A minibinder for the CRISPR protein CasB/Cse2

The binder covers a mostly helical surface, edged by loops, on CasB/Cse2, a type I-E CRISPR-associated protein from an unclassified Variovorax. Nothing here comes from an experiment: structures and binding outcomes alike are computed.

Target sequence: MTPPNPSLSAANIVVSAIFALKASRNPEYFRLRRGSEALHAMFEPTFPQTRQALSAAGHRVRDENLACALLLLPHVGQGKASLGQALGDKKHPYSALRFQQLVTAEGPEELFTHVHRAIRFVEGQVSPFSIADLALNWTEGYADVLRKRLVADYHSVKLTAA

Starting binder, 70 residues: MKKKEYTEKEKKDFKSLAKAAAPLYINIAGIKDEKEAKKLKKKFSEIADESIENGLSEEDFVEKLYKYLE

The predicted pose of the binder on its target:
Amino acid sequence: MTPPNPSLSAANIVVSAIFALKASRNPEYFRLRRGSEALHAMFEPTFPQTRQALSAAGHRVRDENLACALLLLPHVGQGKASLGQALGDKKHPYSALRFQQLVTAEGPEELFTHVHRAIRFVEGQVSPFSIADLALNWTEGYADVLRKRLVADYHSVKLTAA
Amino acid sequence: MKKKEYTEKEKKDFKSLAKAAAPLYINIAGIKDEKEAKKLKKKFSEIADESIENGLSEEDFVEKLYKYLE
């Protein structure tokens, strides 16, 4: 996992918000887990609270990307692997067709659909920081960086399979 | 047994995360008592110091922090 910028990383803040919901047994956690559209996240009080914390730390994140992160993270369990690493697992790899669909997603709404399926495939065993970083930064200007990283990680784990 | 060693810059960033996380928890959990809120902020900072000393990753720190609050 790449260390955050010198002050704070946006992923750390968003993961902290979801963990706070879970630890306090806030009903918002379960509503977010059941949600599938950006408005489902945007209606929750935690959405503006998290956006404000990001802004205070110097991060500007589009509402749709923040919503995507908040909707995905309740499905993440335990794990240290990046999403690409988890999907390229040597014994049980995510199908190449589905991985290609994920990598070519346009915008955070399409990304949500494919990443949600991928998280279910790995039974939530992926780093929440990897998922948050992916969702928050899936923008026209940066998603290609993330696509290349996903591809590199997927193939590096897959190289020992036969 | 292998522990990460943190630079002073990394320690500062680690503690800044604790300072950002505490207000989020206070708001989300509905804690309104200022004395309780101040104690939580201090506790988050103490857990960060302990995590740095034990060489925990940021991910392990965040998990430890919210497991403690459970």

Each round alters the running best, initially the starting binder, and is judged against it.

Leu24, in the binder's first helix, rests against target Ala17, Gln49 and Ala53. True or false: p.Leu24Ile weakens predicted binding? True, it becomes far weaker, and leucine stays. The variant cannot be placed reliably on the target. Isoleucine is the same size as leucine but branches closer to the backbone, so shape probably matters here.

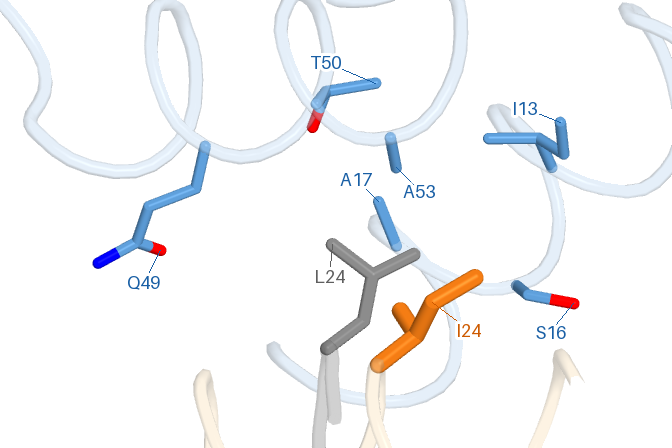
The p.Leu24Ile substitution, with the old side chain in gray, the new in orange, and target residues including Ala17, Gln49 and Ala53 in blue. Dashes in these pictures mark polar contacts in a single prediction; only those that persist from model to model count as bonds in the text.

Glu59, in the binder's third helix, lies against target Phe129. If p.Glu59Asp were adopted, would it be worth keeping? No, predicted binding declines sharply. Aspartate still touches Phe129, so the contacts do not explain the loss. It keeps the negative charge on a shorter side chain, which suggests that the placement of that charge matters.

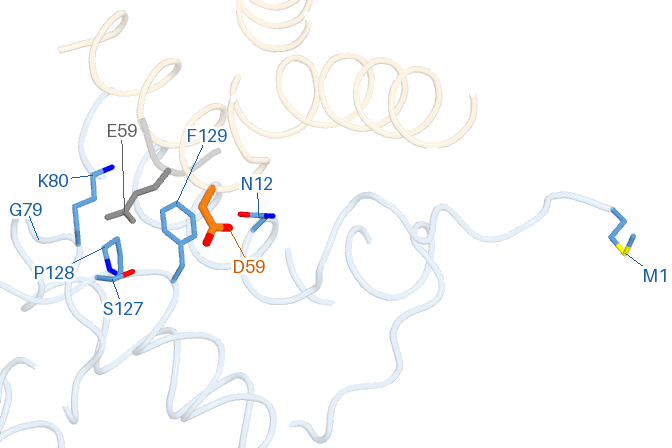
The p.Glu59Asp substitution near target Asn12, Lys80 and Phe129.

Binder Glu58, also in the third helix, hydrogen bonds to target Asn12. Would the p.Glu58Gln variant be expected to bind better or worse than the running best? Better, and it becomes the running best. Glutamine preserves the bond to Asn12. Its neutral amide can both donate and accept hydrogen bonds, and may cost less than a carboxylate to withdraw from water.

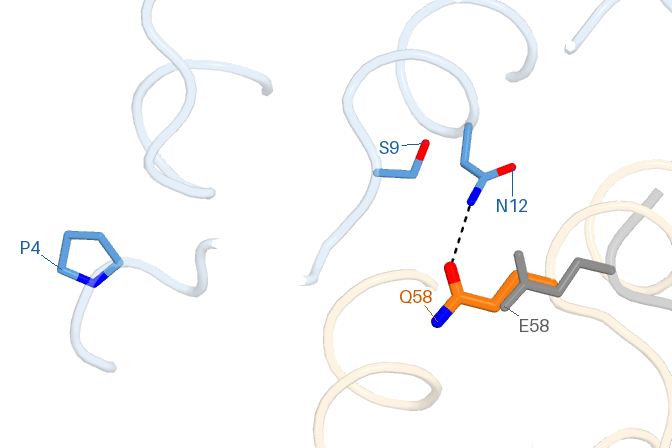
The p.Glu58Gln substitution beside target Pro4, Ser9 and Asn12.

Val62, in the binder's third helix, nestles among target Asn12, Phe19 and Phe129. If the p.Val62Glu variant were made, would it lose grip on the target? Yes, its modelled grip loosens greatly, and valine remains. No dependable bound arrangement emerges. The likely cause is a charge pushed between aromatic rings that offer it little in exchange for lost water.

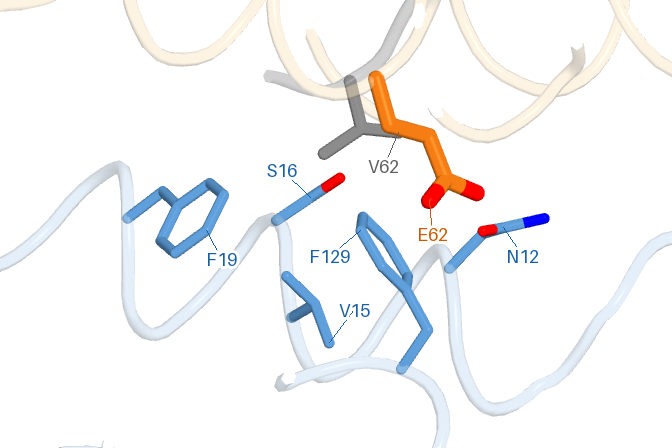
The p.Val62Glu variant overlaid on the earlier design's pose, with target Asn12, Phe19 and Phe129.

Binder Glu59 leans on target Phe129 in the running best. True or false: p.Glu59Met makes a weaker binder in the prediction? True, a much weaker one, and it is dropped. Methionine maintains the contact with Phe129, while elsewhere binder Leu17 loses touch with target Leu8. A flexible hydrophobic chain apparently cannot stand in for glutamate, even beside an aromatic ring.

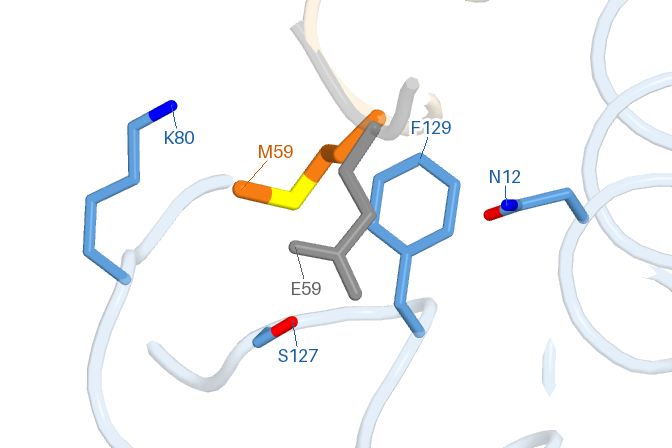
The p.Glu59Met substitution near target Lys80, Ser127 and Phe129.

With Gln58 in the binder, its Leu24 contacts target Ala17 and Gln49. Would p.Leu24Ile be worth keeping in this setting? No, computed binding falls steeply. This time the variant can be placed, and isoleucine touches target Ala17 and Ala53 but not Gln49. The shift fits the idea that its branching presents the wrong shape to this patch.

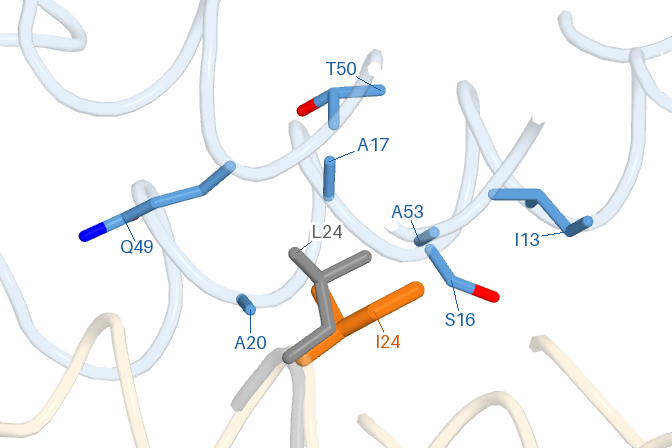
The p.Leu24Ile substitution among target Ala17, Ala20, Gln49 and Ala53.

In the binder's first helix, Leu24 meets target Ala17 and Gln49, and Ala29 grazes target Ser24. Would a variant with p.Leu24Ile and p.Ala29Arg bind better or worse than the running best? Far worse, by prediction, and neither substitution is kept. The complex is too uncertain to read. Isoleucine alone already causes a large loss, so the effect of arginine is unknown.

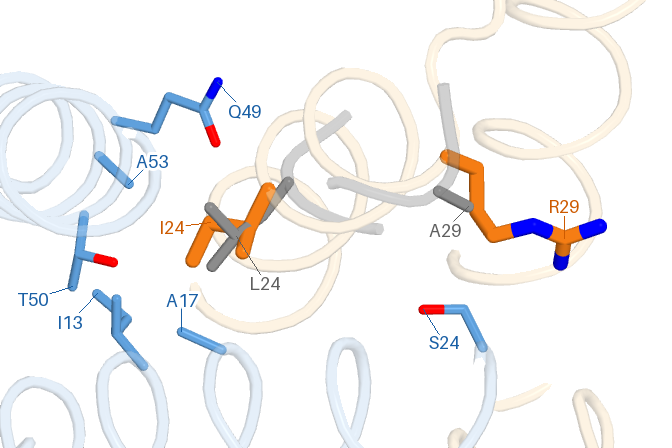
The p.Leu24Ile and p.Ala29Arg substitutions with target Ala17, Ser24 and Gln49.

Lys15, in the binder's first helix, has no consistent target partner, while Tyr66 in its third helix covers target Ser16, Phe19 and Ala20. Would p.Lys15Phe together with p.Tyr66Phe loosen the grip? No, the predicted grip tightens, and both enter the running best. Phe15 makes no lasting target contact, Phe66 covers the same residues as tyrosine, and binder Leu24 gains contact with target Ser16. Removing a hydroxyl may suit the largely nonpolar patch under Phe66, but neither substitution can be credited separately.

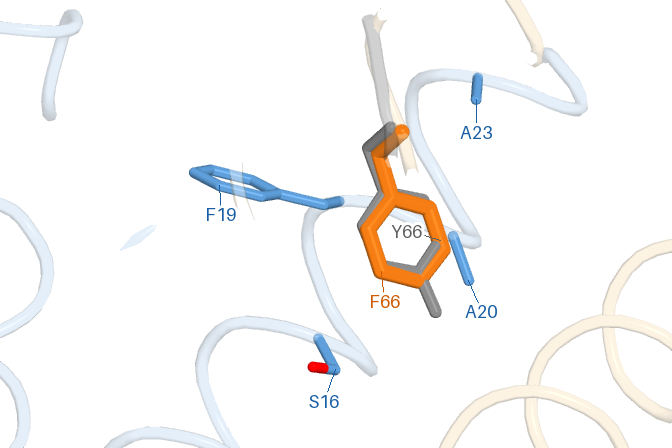
The p.Tyr66Phe substitution against target Ser16, Phe19, Ala20 and Ala23.

Ala21, in the binder's first helix, brushes target Ser16. Glu63, in its third, touches target Phe19 and Phe129 and forms a salt bridge with target Lys80. True or false: combining p.Ala21Arg and p.Glu63Lys weakens modelled binding? True, severely, and both are discarded. The variant finds no convincing position. Lysine could repel Lys80, and arginine could crowd Ser16, but this round cannot separate those possibilities.

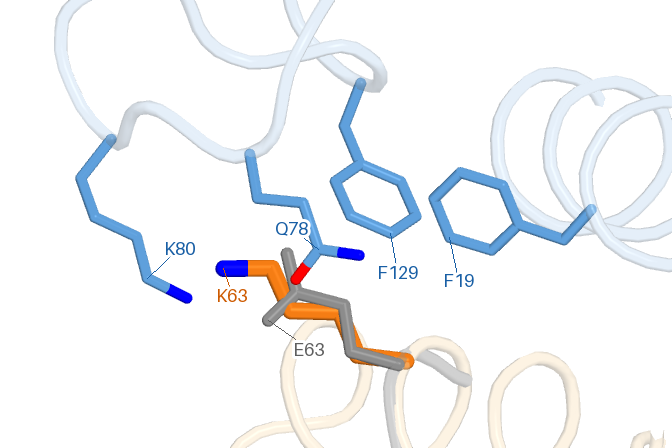
The p.Glu63Lys substitution, with the variant overlaid on the earlier design's pose, near target Phe19, Lys80 and Phe129.

Glu70, in the loop that ends the binder, touches target Ala23. If p.Glu70Leu were adopted, would it be worth keeping? No, predicted binding declines. Leucine touches Ala23 too, leaving no clear explanation in the contacts. A charged residue may simply suit the end of the chain better.

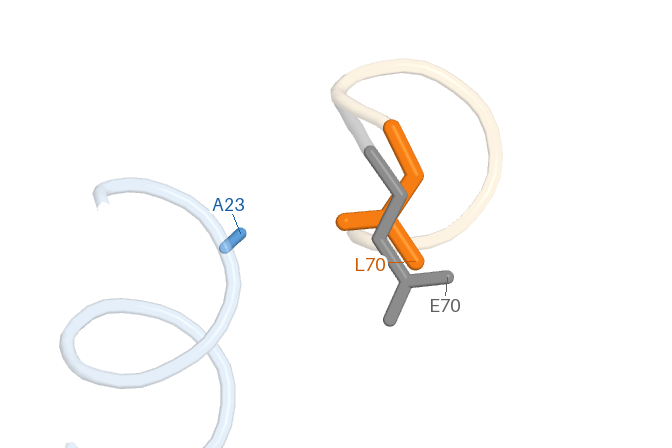
The p.Glu70Leu substitution beside target Ala23.

Binder Leu24 now sits against target Ser16, Ala17 and Gln49. Would the p.Leu24Tyr variant be expected to bind better or worse than the running best? Far worse, so leucine is retained. There is no trustworthy complex to inspect. Tyrosine's rigid ring is plausibly too bulky, which, taken with the isoleucine results, suggests a site closely matched to leucine.

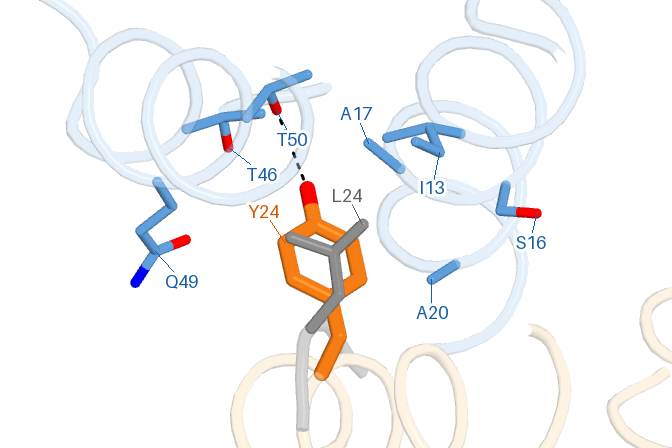
The p.Leu24Tyr substitution among target Ile13, Ser16, Ala17 and Gln49.

Binder Ala29 makes only glancing contact with target Ser24. If the p.Ala29Asp variant were made, would it lose grip? Yes, its computed grip loosens, and alanine stays. Aspartate makes fuller contact with Ser24, but that may not repay the cost of bringing a charge to the interface. It also generally supports a helix less well than alanine.

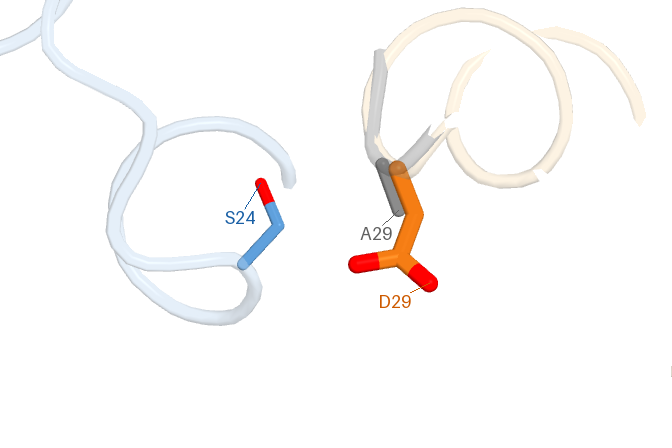
The p.Ala29Asp substitution next to target Ser24.

Asp13, in the binder's first helix, touches Ser7 in a target loop. True or false: p.Asp13Glu makes a weaker binder? False; predicted binding hardly shifts, and the running best keeps aspartate. Glutamate also touches Ser7, suggesting that this loop accommodates an acidic side chain of either length.

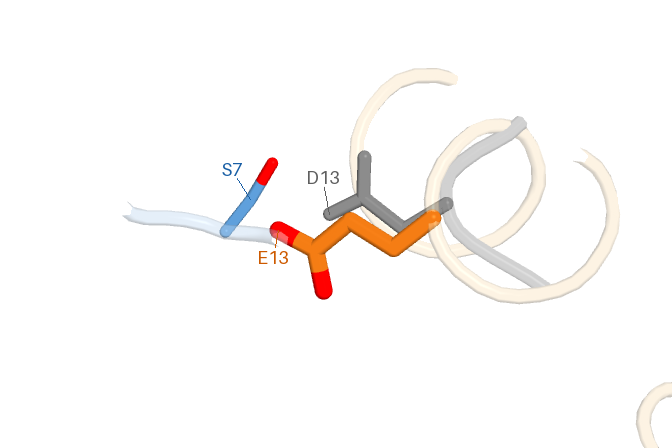
The p.Asp13Glu substitution next to target Ser7.

Binder Glu59 still lies against target Phe129. Would p.Glu59Tyr be worth adopting for binding? No, modelled binding drops greatly. Tyrosine touches target Pro128 as well as Phe129, so the wider contact does not account for the result. Aspartate, methionine and tyrosine all fare badly, which suggests that glutamate's length and charge are needed together.

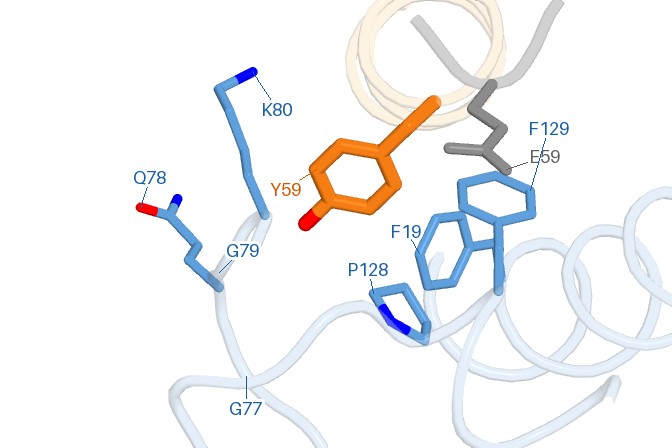
The p.Glu59Tyr substitution near target Lys80, Pro128 and Phe129.

Pro23, in the binder's first helix, has no regular contact with the target. Would the p.Pro23Phe variant bind better or worse than the running best? Better, by prediction, and it is carried forward. The ring lies across target Gln49, Gln52 and Ala53. Binder Ala20 and Leu24 now reach target Ile13, and binder Asp13 hydrogen bonds to target Ser7, although binder Glu70 leaves target Ala23. The gain may come from covering more surface, from removing a proline that disturbs the helix, or from both.

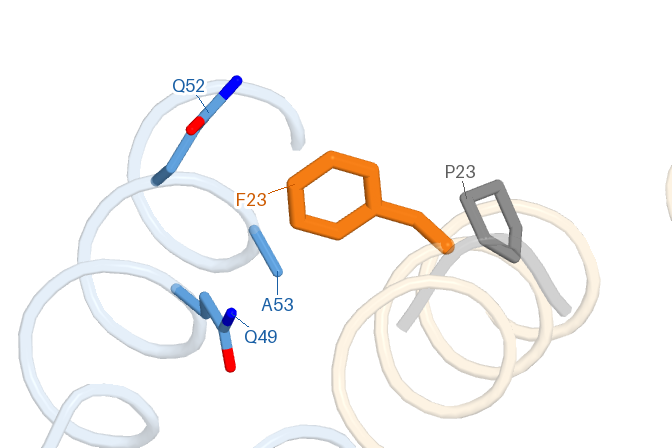
The p.Pro23Phe substitution with target Gln49, Gln52 and Ala53.

Leu17, in the binder's first helix, fits against target Leu8 and Asn12. Would the p.Leu17Phe variant lose grip on the target? Yes, its predicted grip is far looser, and it is set aside. Phenylalanine keeps those partners and adds target Ile13, but binder Ala20 and Leu24 lose Ile13, and binder Phe23 loses target Ala53. The larger ring seems to prop the helix away from its other contacts.

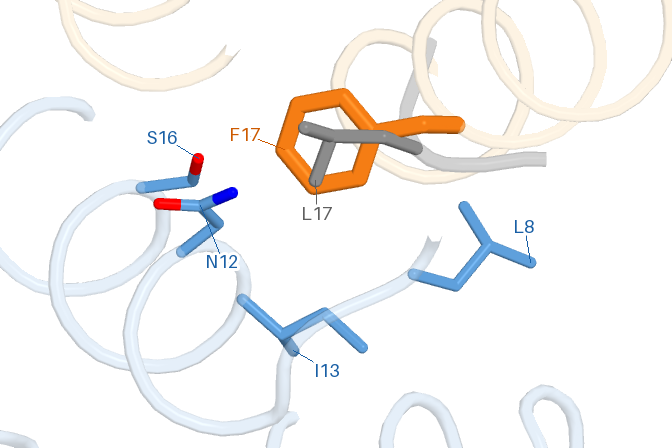
The p.Leu17Phe substitution among target Leu8, Asn12, Ile13 and Ser16.

Binder Phe23 spans target Gln49, Gln52 and Ala53. True or false: p.Phe23Tyr weakens computed binding? False; it stays about the same, and phenylalanine remains. Tyrosine spans the same residues, so the shared ring probably supplies the contact while the hydroxyl makes little difference.

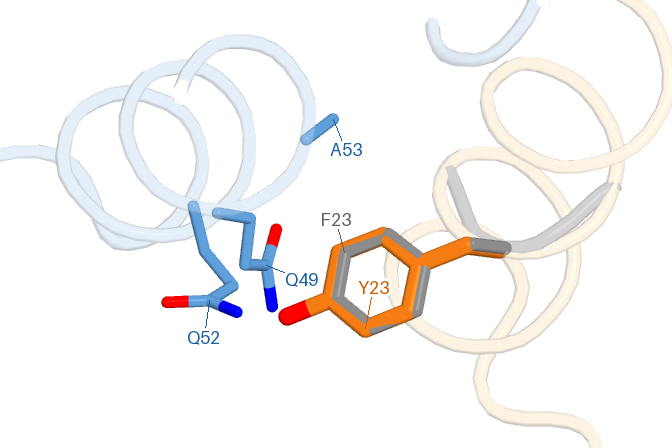
The p.Phe23Tyr substitution with target Gln49, Gln52 and Ala53.

The overall best design carries p.Lys15Phe, p.Pro23Phe, p.Glu58Gln and p.Tyr66Phe. It is predicted to bind far better than the starting binder, and its interface is modelled with confidence.

Final sequence: MKKKEYTEKEKKDFFSLAKAAAFLYINIAGIKDEKEAKKLKKKFSEIADESIENGLSQEDFVEKLFKYLE

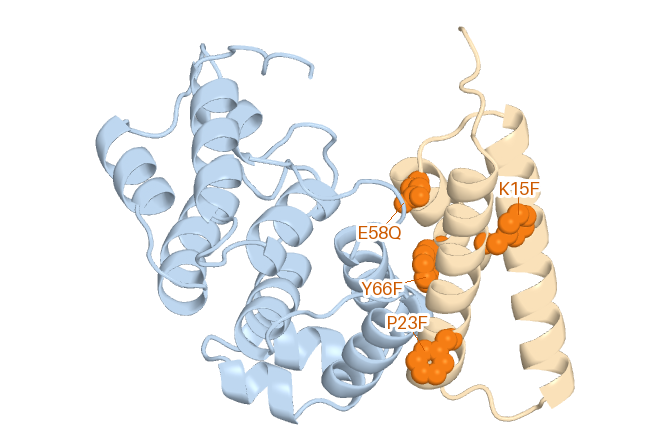
The whole final complex, with the target in pale blue, the binder in pale orange, and side chains that differ from the start as orange spheres.

Against this target, the predictions favor closely fitted nonpolar side chains on the binder's first and third helices, bordered by specific polar contacts. On the first helix, they favor Leu17 against target Leu8 and Asn12, and Leu24 amid target Ile13, Ser16, Ala17, Gln49 and Ala53. Either phenylalanine or tyrosine serves at binder position 23, either acidic residue at 13, and alanine is preferred to aspartate at 29. Binder Tyr25 and Ile28 also contact the target around its Ala20, but no alternatives are tested there.

On the binder's third helix, the predictions favor neutral Gln58 bonding to target Asn12, glutamate at 59 beside target Phe129, and compact, nonpolar Val62 against target Phe19 and Phe129. Binder Asp60 and Glu63 supply negative charge to target Lys80, though neither is tested alone. Binder Phe66 covers target Ser16, Phe19 and Ala20, and its benefit is seen only together with binder Phe15.

The binder substitutions the predictions most disfavor are isoleucine or tyrosine at 24, phenylalanine at 17, glutamate at 62, every replacement tried at 59, and arginine at 21 paired with lysine at 63. Leucine at 70 carries a smaller penalty. They also warn against adding bulk just to touch more of the target, since a new contact can come at the expense of those its neighbors already make.